Substitutions in a minibinder against a Streptomyces STAS domain-containing protein

The target was a STAS domain-containing protein from Streptomyces.

Target sequence: MDSVEQPIVLELGDRITPADVPLLCARLRRHTAADDGTGREVVCDAGRLAVADLTAVNAVARLRLTARRLGRELRLVNAGPELLALLALVGLDDGDPGWPAPVSPRS

Starting binder sequence: PSELEEDYEYNSGLFQDRLDIGESKIKEAEELLESGKGSGETERYLRTLQRKYAIAQKIADYVLEQLEKEIEEEKAAQ

A model of the two together, with the target as the first chain:
């Protein structure tokens, strides 16, 4: 084994400005260009994120699109419940059940 | 079409699909209340859905607006 399928890790930091978003996307593109399409997953680490605001949601949305266009899966890790809830409303989380239900969630 | 324009179209479709689901759930709760089959729990559920729908719309509008701005910046840089 020459590669352990190391993920491409993008750390969101404690705060995200609108200008940060295109820079994160550009970094992902550079990583995948060097990777030559090996299919490494992208891990978006939100563990240091202090505030779940629209800019943070936009960053995740943009990174998902960039990864998708490059043929990669994006996995969000360490996100707080507030950010996850916002993402679920618009289909940007892994699970897709974004709207509250009066009964048990679908599996 | 640029990559950003393709991203815009993809996000727009994704967001609209989710908003349609939310709207359907809102209509179901409204019908229960109108038919007299609802309760106080139904009313709280409806208010929660409406609040979350409004938030989802704000998210969708913001994300698409940011993409529009970047598309315009990209065109201006050419």
């Amino acid at each position: 084994m020459d590669s352990v399928e190391q993920p491409i890790v993008l750390e969101l930091g404690d705060r995200i400005t609108p200008a940060d978003v295109p820079l994160l996307c550009a970094r992902l593109r550079r990583h995948t260009a060097a990777d030559d399409g090996t299919g490494r997953e992208v891990v978006c680490d939100a563990g240091r994120l202090a505030v779940a605001d629209l800019t943070a949601v936009n960053a995740v949305a943009r990174l998902r699109l960039t990864a998708r266009r490059l043929g990669r899966e994006l996995r969000l890790v360490n996100a707080g419940p507030e950010l996850l809830a916002l993402l679920a409303l618009v289909g940007l989380d892994d699970g897709d059940p974004g709207w509250p239900a009066p009964v048990s969630p679908r599996s | 079409p640029s990559e950003l324009e393709e991203d815009y179209e993809y996000n727009s479709g994704l967001f609209q699909d989710r908003l349609d689901i939310g709207e359907s759930k809102i209509k179901e709760a409204e019908e229960l209340l109108e038919s007299g089959k609802g309760s106080g729990e139904t009313e709280r559920y409806l208010r929660t859905l409406q609040r979350k729908y409004a938030i989802a719309q704000k998210i969708a509008d913001y994300v698409l607006e940011q993409l529009e701005k970047e598309i315009e910046e990209e065109k201006a840089a050419q």

Every structure and effect reported here came from a model's prediction and assessment of the interface, not from measurement.

K25A, in helix 1 of the starting binder, left computed binding about level. The lysine had rested against target W99, whereas alanine made no lasting contact. Binder I21, K52 and Y53 also lay against that tryptophan, which may have made the lysine dispensable. The starting design remained the running best.

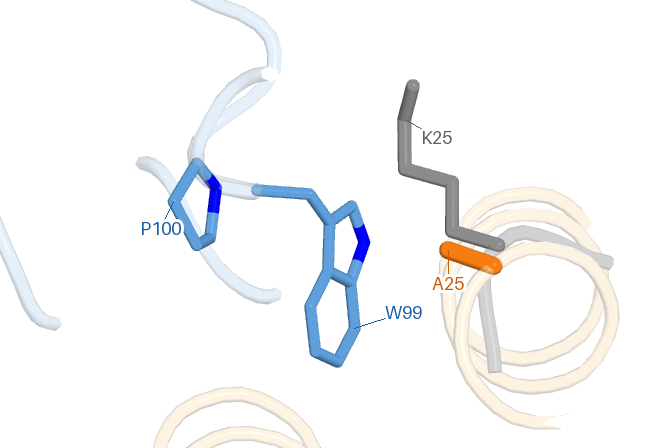
K25A near target W99 and P100, with the old side chain in gray, the new one in orange and target residues in blue. Only one of the repeated predictions is pictured each time, with dashes for its possible hydrogen bonds; the discussion ignores those that don't recur across predictions.

With L4M+D7P+R18M, computed binding fell steeply. In helix 1, D7 had formed a salt bridge with target R69, R18 had lain against target V90 and G91, and L4 had grazed target R62. The variant could not be placed reliably, so its contacts were unknown. Proline may have disrupted the helix as well as removing the charge pair, but it was not tested alone.

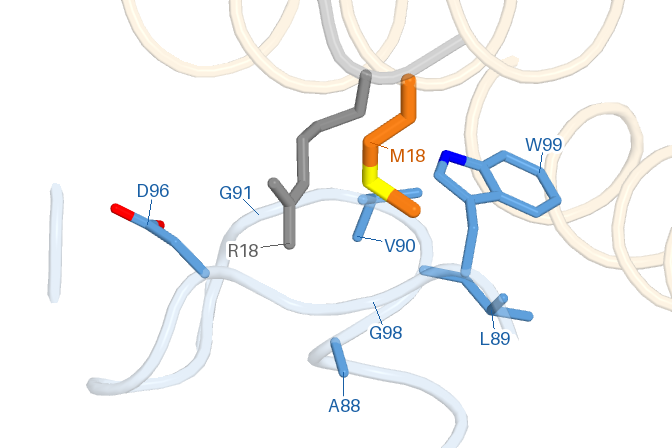
R18M, with the variant laid onto the earlier design's pose, near target V90, G91 and W99.

L67I, in helix 2, underperformed in silico. Both side chains touched target R62, so the contacts did not explain the loss. One possibility is that isoleucine, which branches close to the backbone, suited the helix less well.

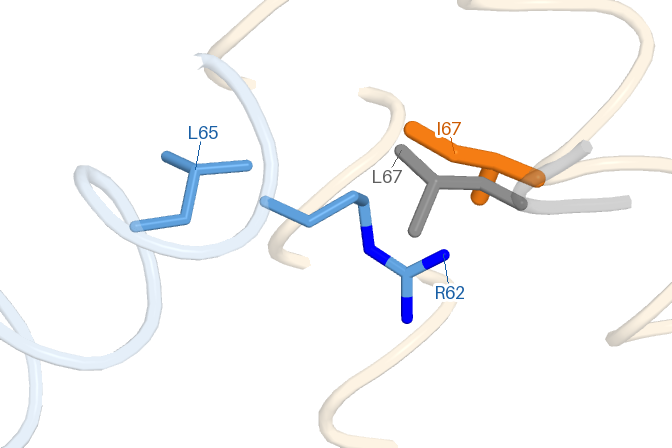
L67I beside target R62 and L65.

K37R+S39T+K58E outperformed the starting design in silico and became the running best. Loop positions 37 and 39 had no stable target contact before or after. In helix 2, E58 reached target L54, which the lysine had not. Its methylene groups may have helped cover that leucine, though the loop substitutions could also have contributed.

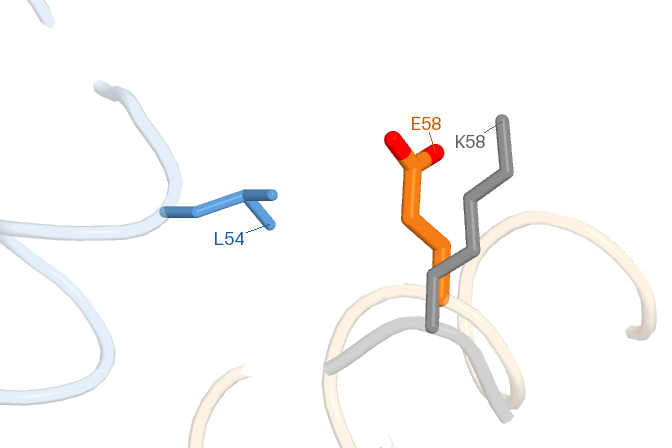
K58E beside target L54.

R18Q+K25Y+Q57L raised computed binding again, and all three were carried forward. Q18 kept the arginine's hydrogen bonds with target A88 and W99, added one to the backbone of target P97, and gained packing against target L89 and W99. An amide can both donate and accept hydrogen bonds, which suits exposed backbone. Y25 spanned target W99 and P102, where lysine had met only W99. Binder L57 made no contact, and F15 lost target L92. The gain could not be assigned to one substitution.

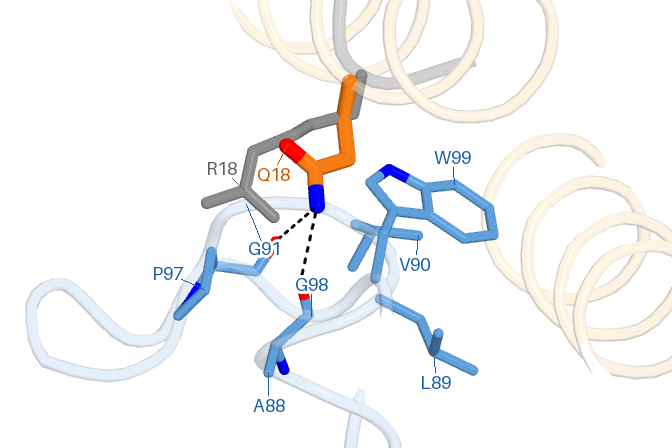
R18Q among target A88, L89, V90, G91, P97 and W99.

L14A+G22T+K52L underperformed the running best in silico by a wide margin. A14 lost the leucine's contact with target L92, and T22 lost the glycine's faint touch on target W99. In helix 2, K52 had stretched across target L89, W99 and P100, but leucine retained only L89. Binder Q18 also lost its bonds to target A88 and W99, suggesting that the substitutions together loosened the site around the tryptophan.

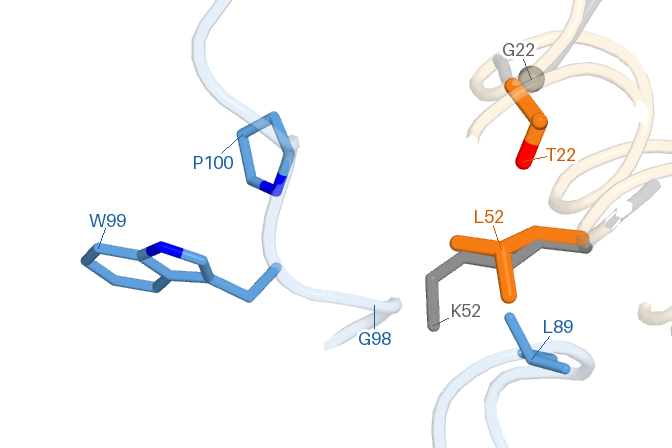
K52L and G22T near target L89, G98, W99 and P100.

Computed binding went down with I55F. The helix 2 isoleucine had sat against target L89, which phenylalanine only brushed. The larger, rigid ring apparently fitted this spot less well despite being hydrophobic.

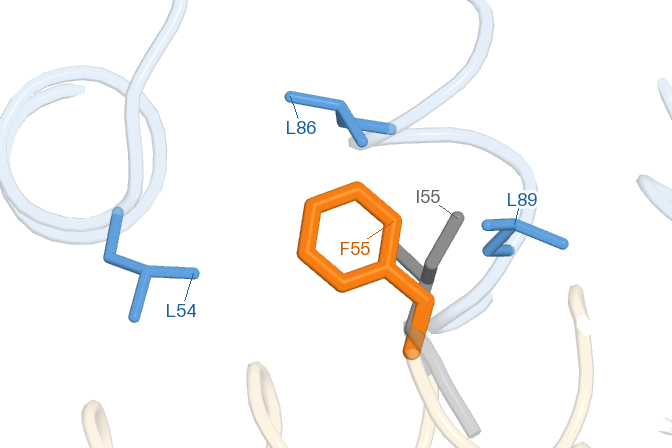
I55F near target L54, L86 and L89.

E6N+L49S+K52M sent computed binding sharply down, and the binder adopted a different pose. N6 lacked the glutamate's salt bridge to target R69, and S49 lacked the leucine's contact with target P100. M52 met target V90 in place of L89, W99 and P100. Weakening two distant parts of the interface at once may have unseated the binder.

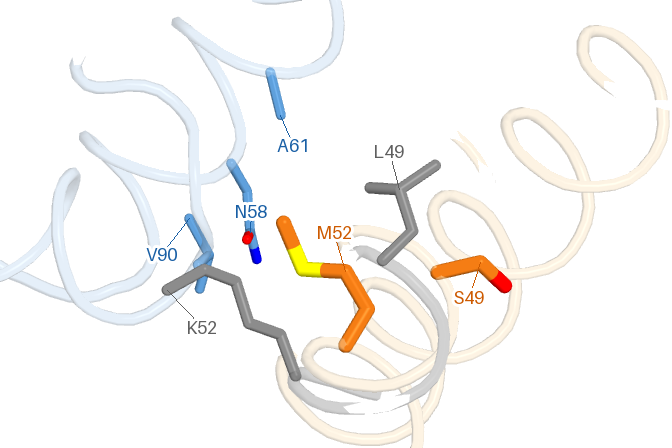
K52M and L49S, with the old binder laid onto the new pose, shown with target N58, A61 and V90.

N11L outperformed the running best in silico and replaced it. The helix 1 asparagine had scarcely reached target L65, whereas leucine settled against it, alongside binder D7 and Y10. As the only substitution, it accounted for the gain, probably by giving a hydrophobic target residue a hydrophobic partner.

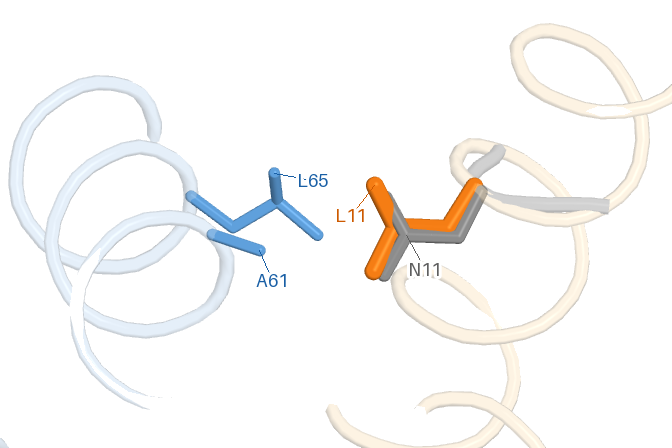
N11L beside target A61 and L65.

Q18R+R37K+K52M lowered computed binding. Arginine at 18 kept the bonds to target A88 and W99 but not those that glutamine now made to the backbone of target L89 and P97. M52 retained the lysine's partners, and K37 lost only a marginal contact with target P105. The thinner hydrogen bonding was a plausible cause, although packing also changed elsewhere, with binder L14 leaving target L92.

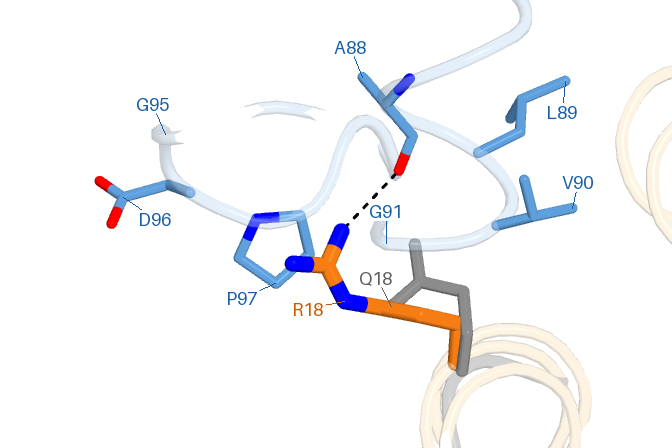
Q18R among target A88, L89, V90, G91 and P97.

L32V+R37G+Y53W made no appreciable difference in silico and was not kept. V32 and G37 both lost touch with target P105. In helix 2, W53 lay against target W99 as the tyrosine had, and binder A56 gained a contact there. Either aromatic ring seemed acceptable at 53, unless small gains and losses had cancelled.

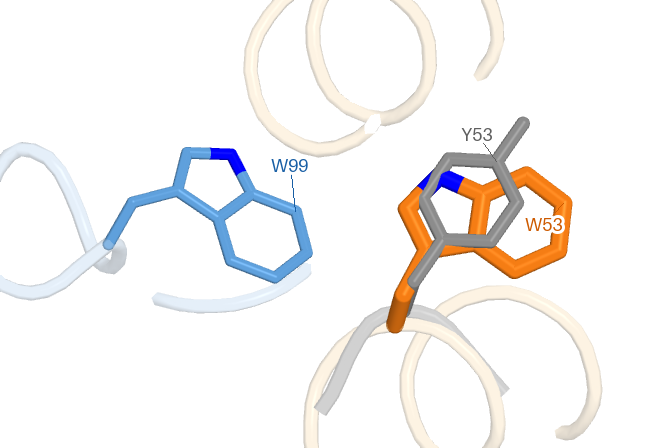
Y53W beside target W99.

The variant L4Q+I59V+Y62W underperformed in silico. In helix 2, the shorter V59 kept target L54, V57 and V90 but no longer reached L86. W62 kept target L54 while losing the tyrosine's contact with target N58 and hydrogen bond to target T55. Q4 gave up only a glancing contact with target R62, so the helix 2 losses were the likelier explanation.

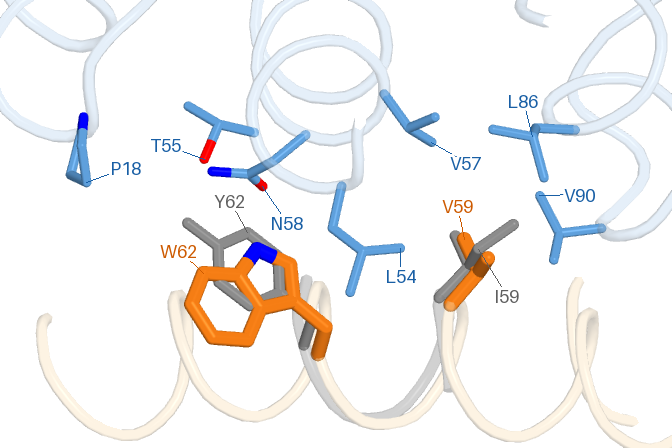
I59V and Y62W near target L54, T55, V57, N58, L86 and V90.

Computed binding held steady with L32E, and the running best stayed as it was. The helix 1 leucine had leaned on target P105, while glutamate merely skimmed target R106 without forming a salt bridge. This edge of the interface appeared to contribute little.

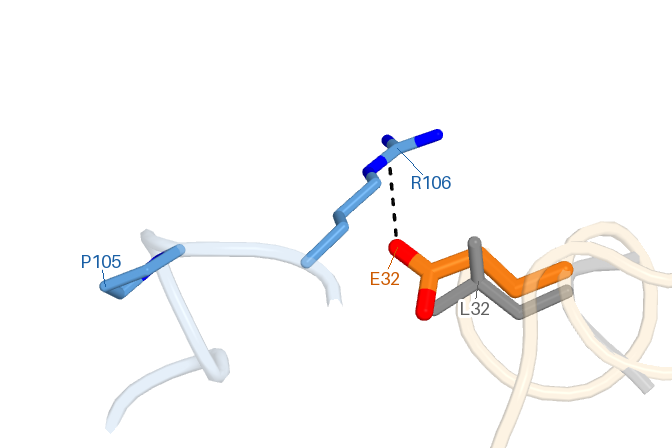
L32E near target P105 and R106.

L14G+Q18F+Y45H brought a large drop in computed binding. Glycine removed the packing against target G91 and L92 and may have destabilized helix 1. F18 kept the glutamine's packing and its main-chain bond to target W99, but the ring could not hydrogen bond to the backbone of target A88, L89 or P97. In helix 2, H45 bonded to the backbone of target A101 instead of P100. New contacts elsewhere, including a hydrogen bond from binder Y10 to target R68, evidently did not compensate.

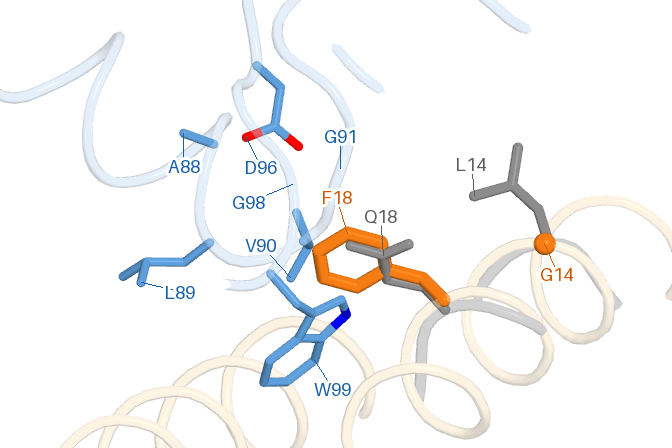
Q18F and L14G near target A88, L89, V90, G91 and W99.

F15I+I59F+E70D performed on a par with the running best in silico and was not adopted. I15 lost target L92 and hardly reached target V90. F59 gained target D53 while losing target V90, and D70 preserved the salt bridge to target R62. Binder L14 lost its contacts, but L11 picked up target L92 and L67 picked up target L65, so repacking may have balanced the losses.

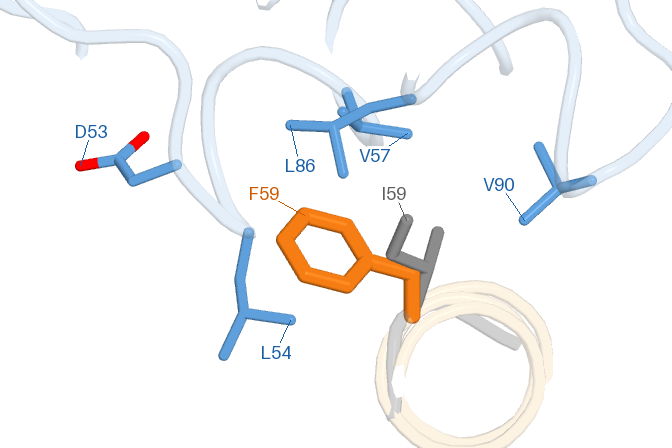
I59F among target D53, L54, V57, L86 and V90.

With F15I+Q18N+L32V, computed binding declined. Asparagine, one methylene shorter than glutamine, kept the bonds to target A88, L89 and W99 but lost the bond to P97 and the packing against L89 and W99. I15 lost target L92, and V32 lost target P105. Both of those substitutions had appeared in variants with no net change, which pointed to the shorter reach at 18 without proving it responsible.

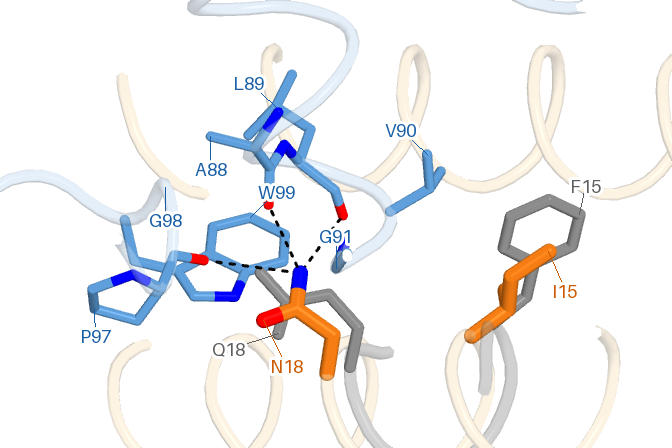
Q18N and F15I near target A88, L89, V90, P97 and W99.

D7W+G22I+E41L underperformed in silico, with a shifted pose. W7 lay against target L65 and T66 but could not replace the salt bridge to target R69, and binder E3 lost its hydrogen bond to the same arginine. I22 lightly touched target L89 instead of W99, and L41 in helix 2 lost the glutamate's contact with target V103. The missing charge or the added bulk could have displaced the binder.

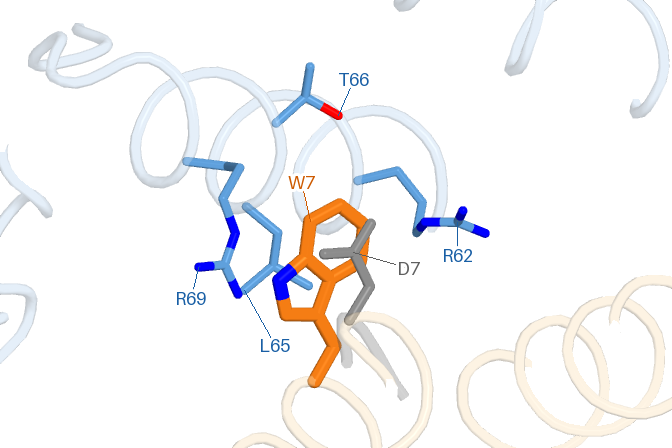
D7W near target R62, L65, T66 and R69.

The best design overall was the one reached with N11L, carrying N11L+R18Q+K25Y+K37R+S39T+Q57L+K58E. It far outperformed the starting design in silico, and its interface was predicted with confidence.

Final binder sequence: PSELEEDYEYLSGLFQDQLDIGESYIKEAEELLESGRGTGETERYLRTLQRKYAIALEIADYVLEQLEKEIEEEKAAQ

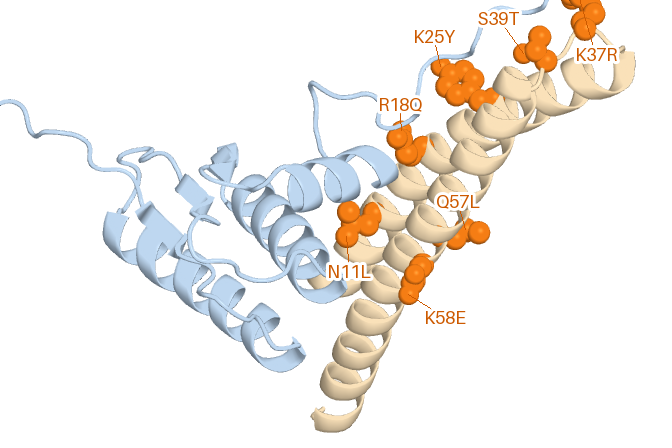
The whole final complex, with the target in pale blue, the binder in pale orange and side chains that differ from the start as orange spheres.

Overall, the predictions favored a binder that covered the target's hydrophobic residues with two helices and supplied polar partners for its exposed backbone. At binder position 18 they favored glutamine, which reached the backbone of target A88, L89 and P97, although this position was always changed alongside others. The clearest single gain was leucine at 11, against target L65. Binder L14 and F15 covered target V90 to L92, while I21, Y25, Y45, L49, K52 and Y53 laid rings and long carbon chains along target W99 to P102.

Elsewhere, the favored design placed isoleucine at 55 against target L89, a sizeable hydrophobic residue at 59 and glutamate at 58 against target L54, and tyrosine at 62 within hydrogen-bonding reach of target T55. Acidic side chains at binder 3, 6 and 7 paired with target R69, and another at 70 paired with target R62. Binder position 32 tolerated change.

The predictions disfavored phenylalanine at 55 and isoleucine at 67, each tested alone. On the weaker evidence of combined substitutions, they also argued against removing the acids facing target R69, putting proline in helix 1, shrinking binder L14 or L49, enlarging G22, and replacing Q18, K52 or Y62.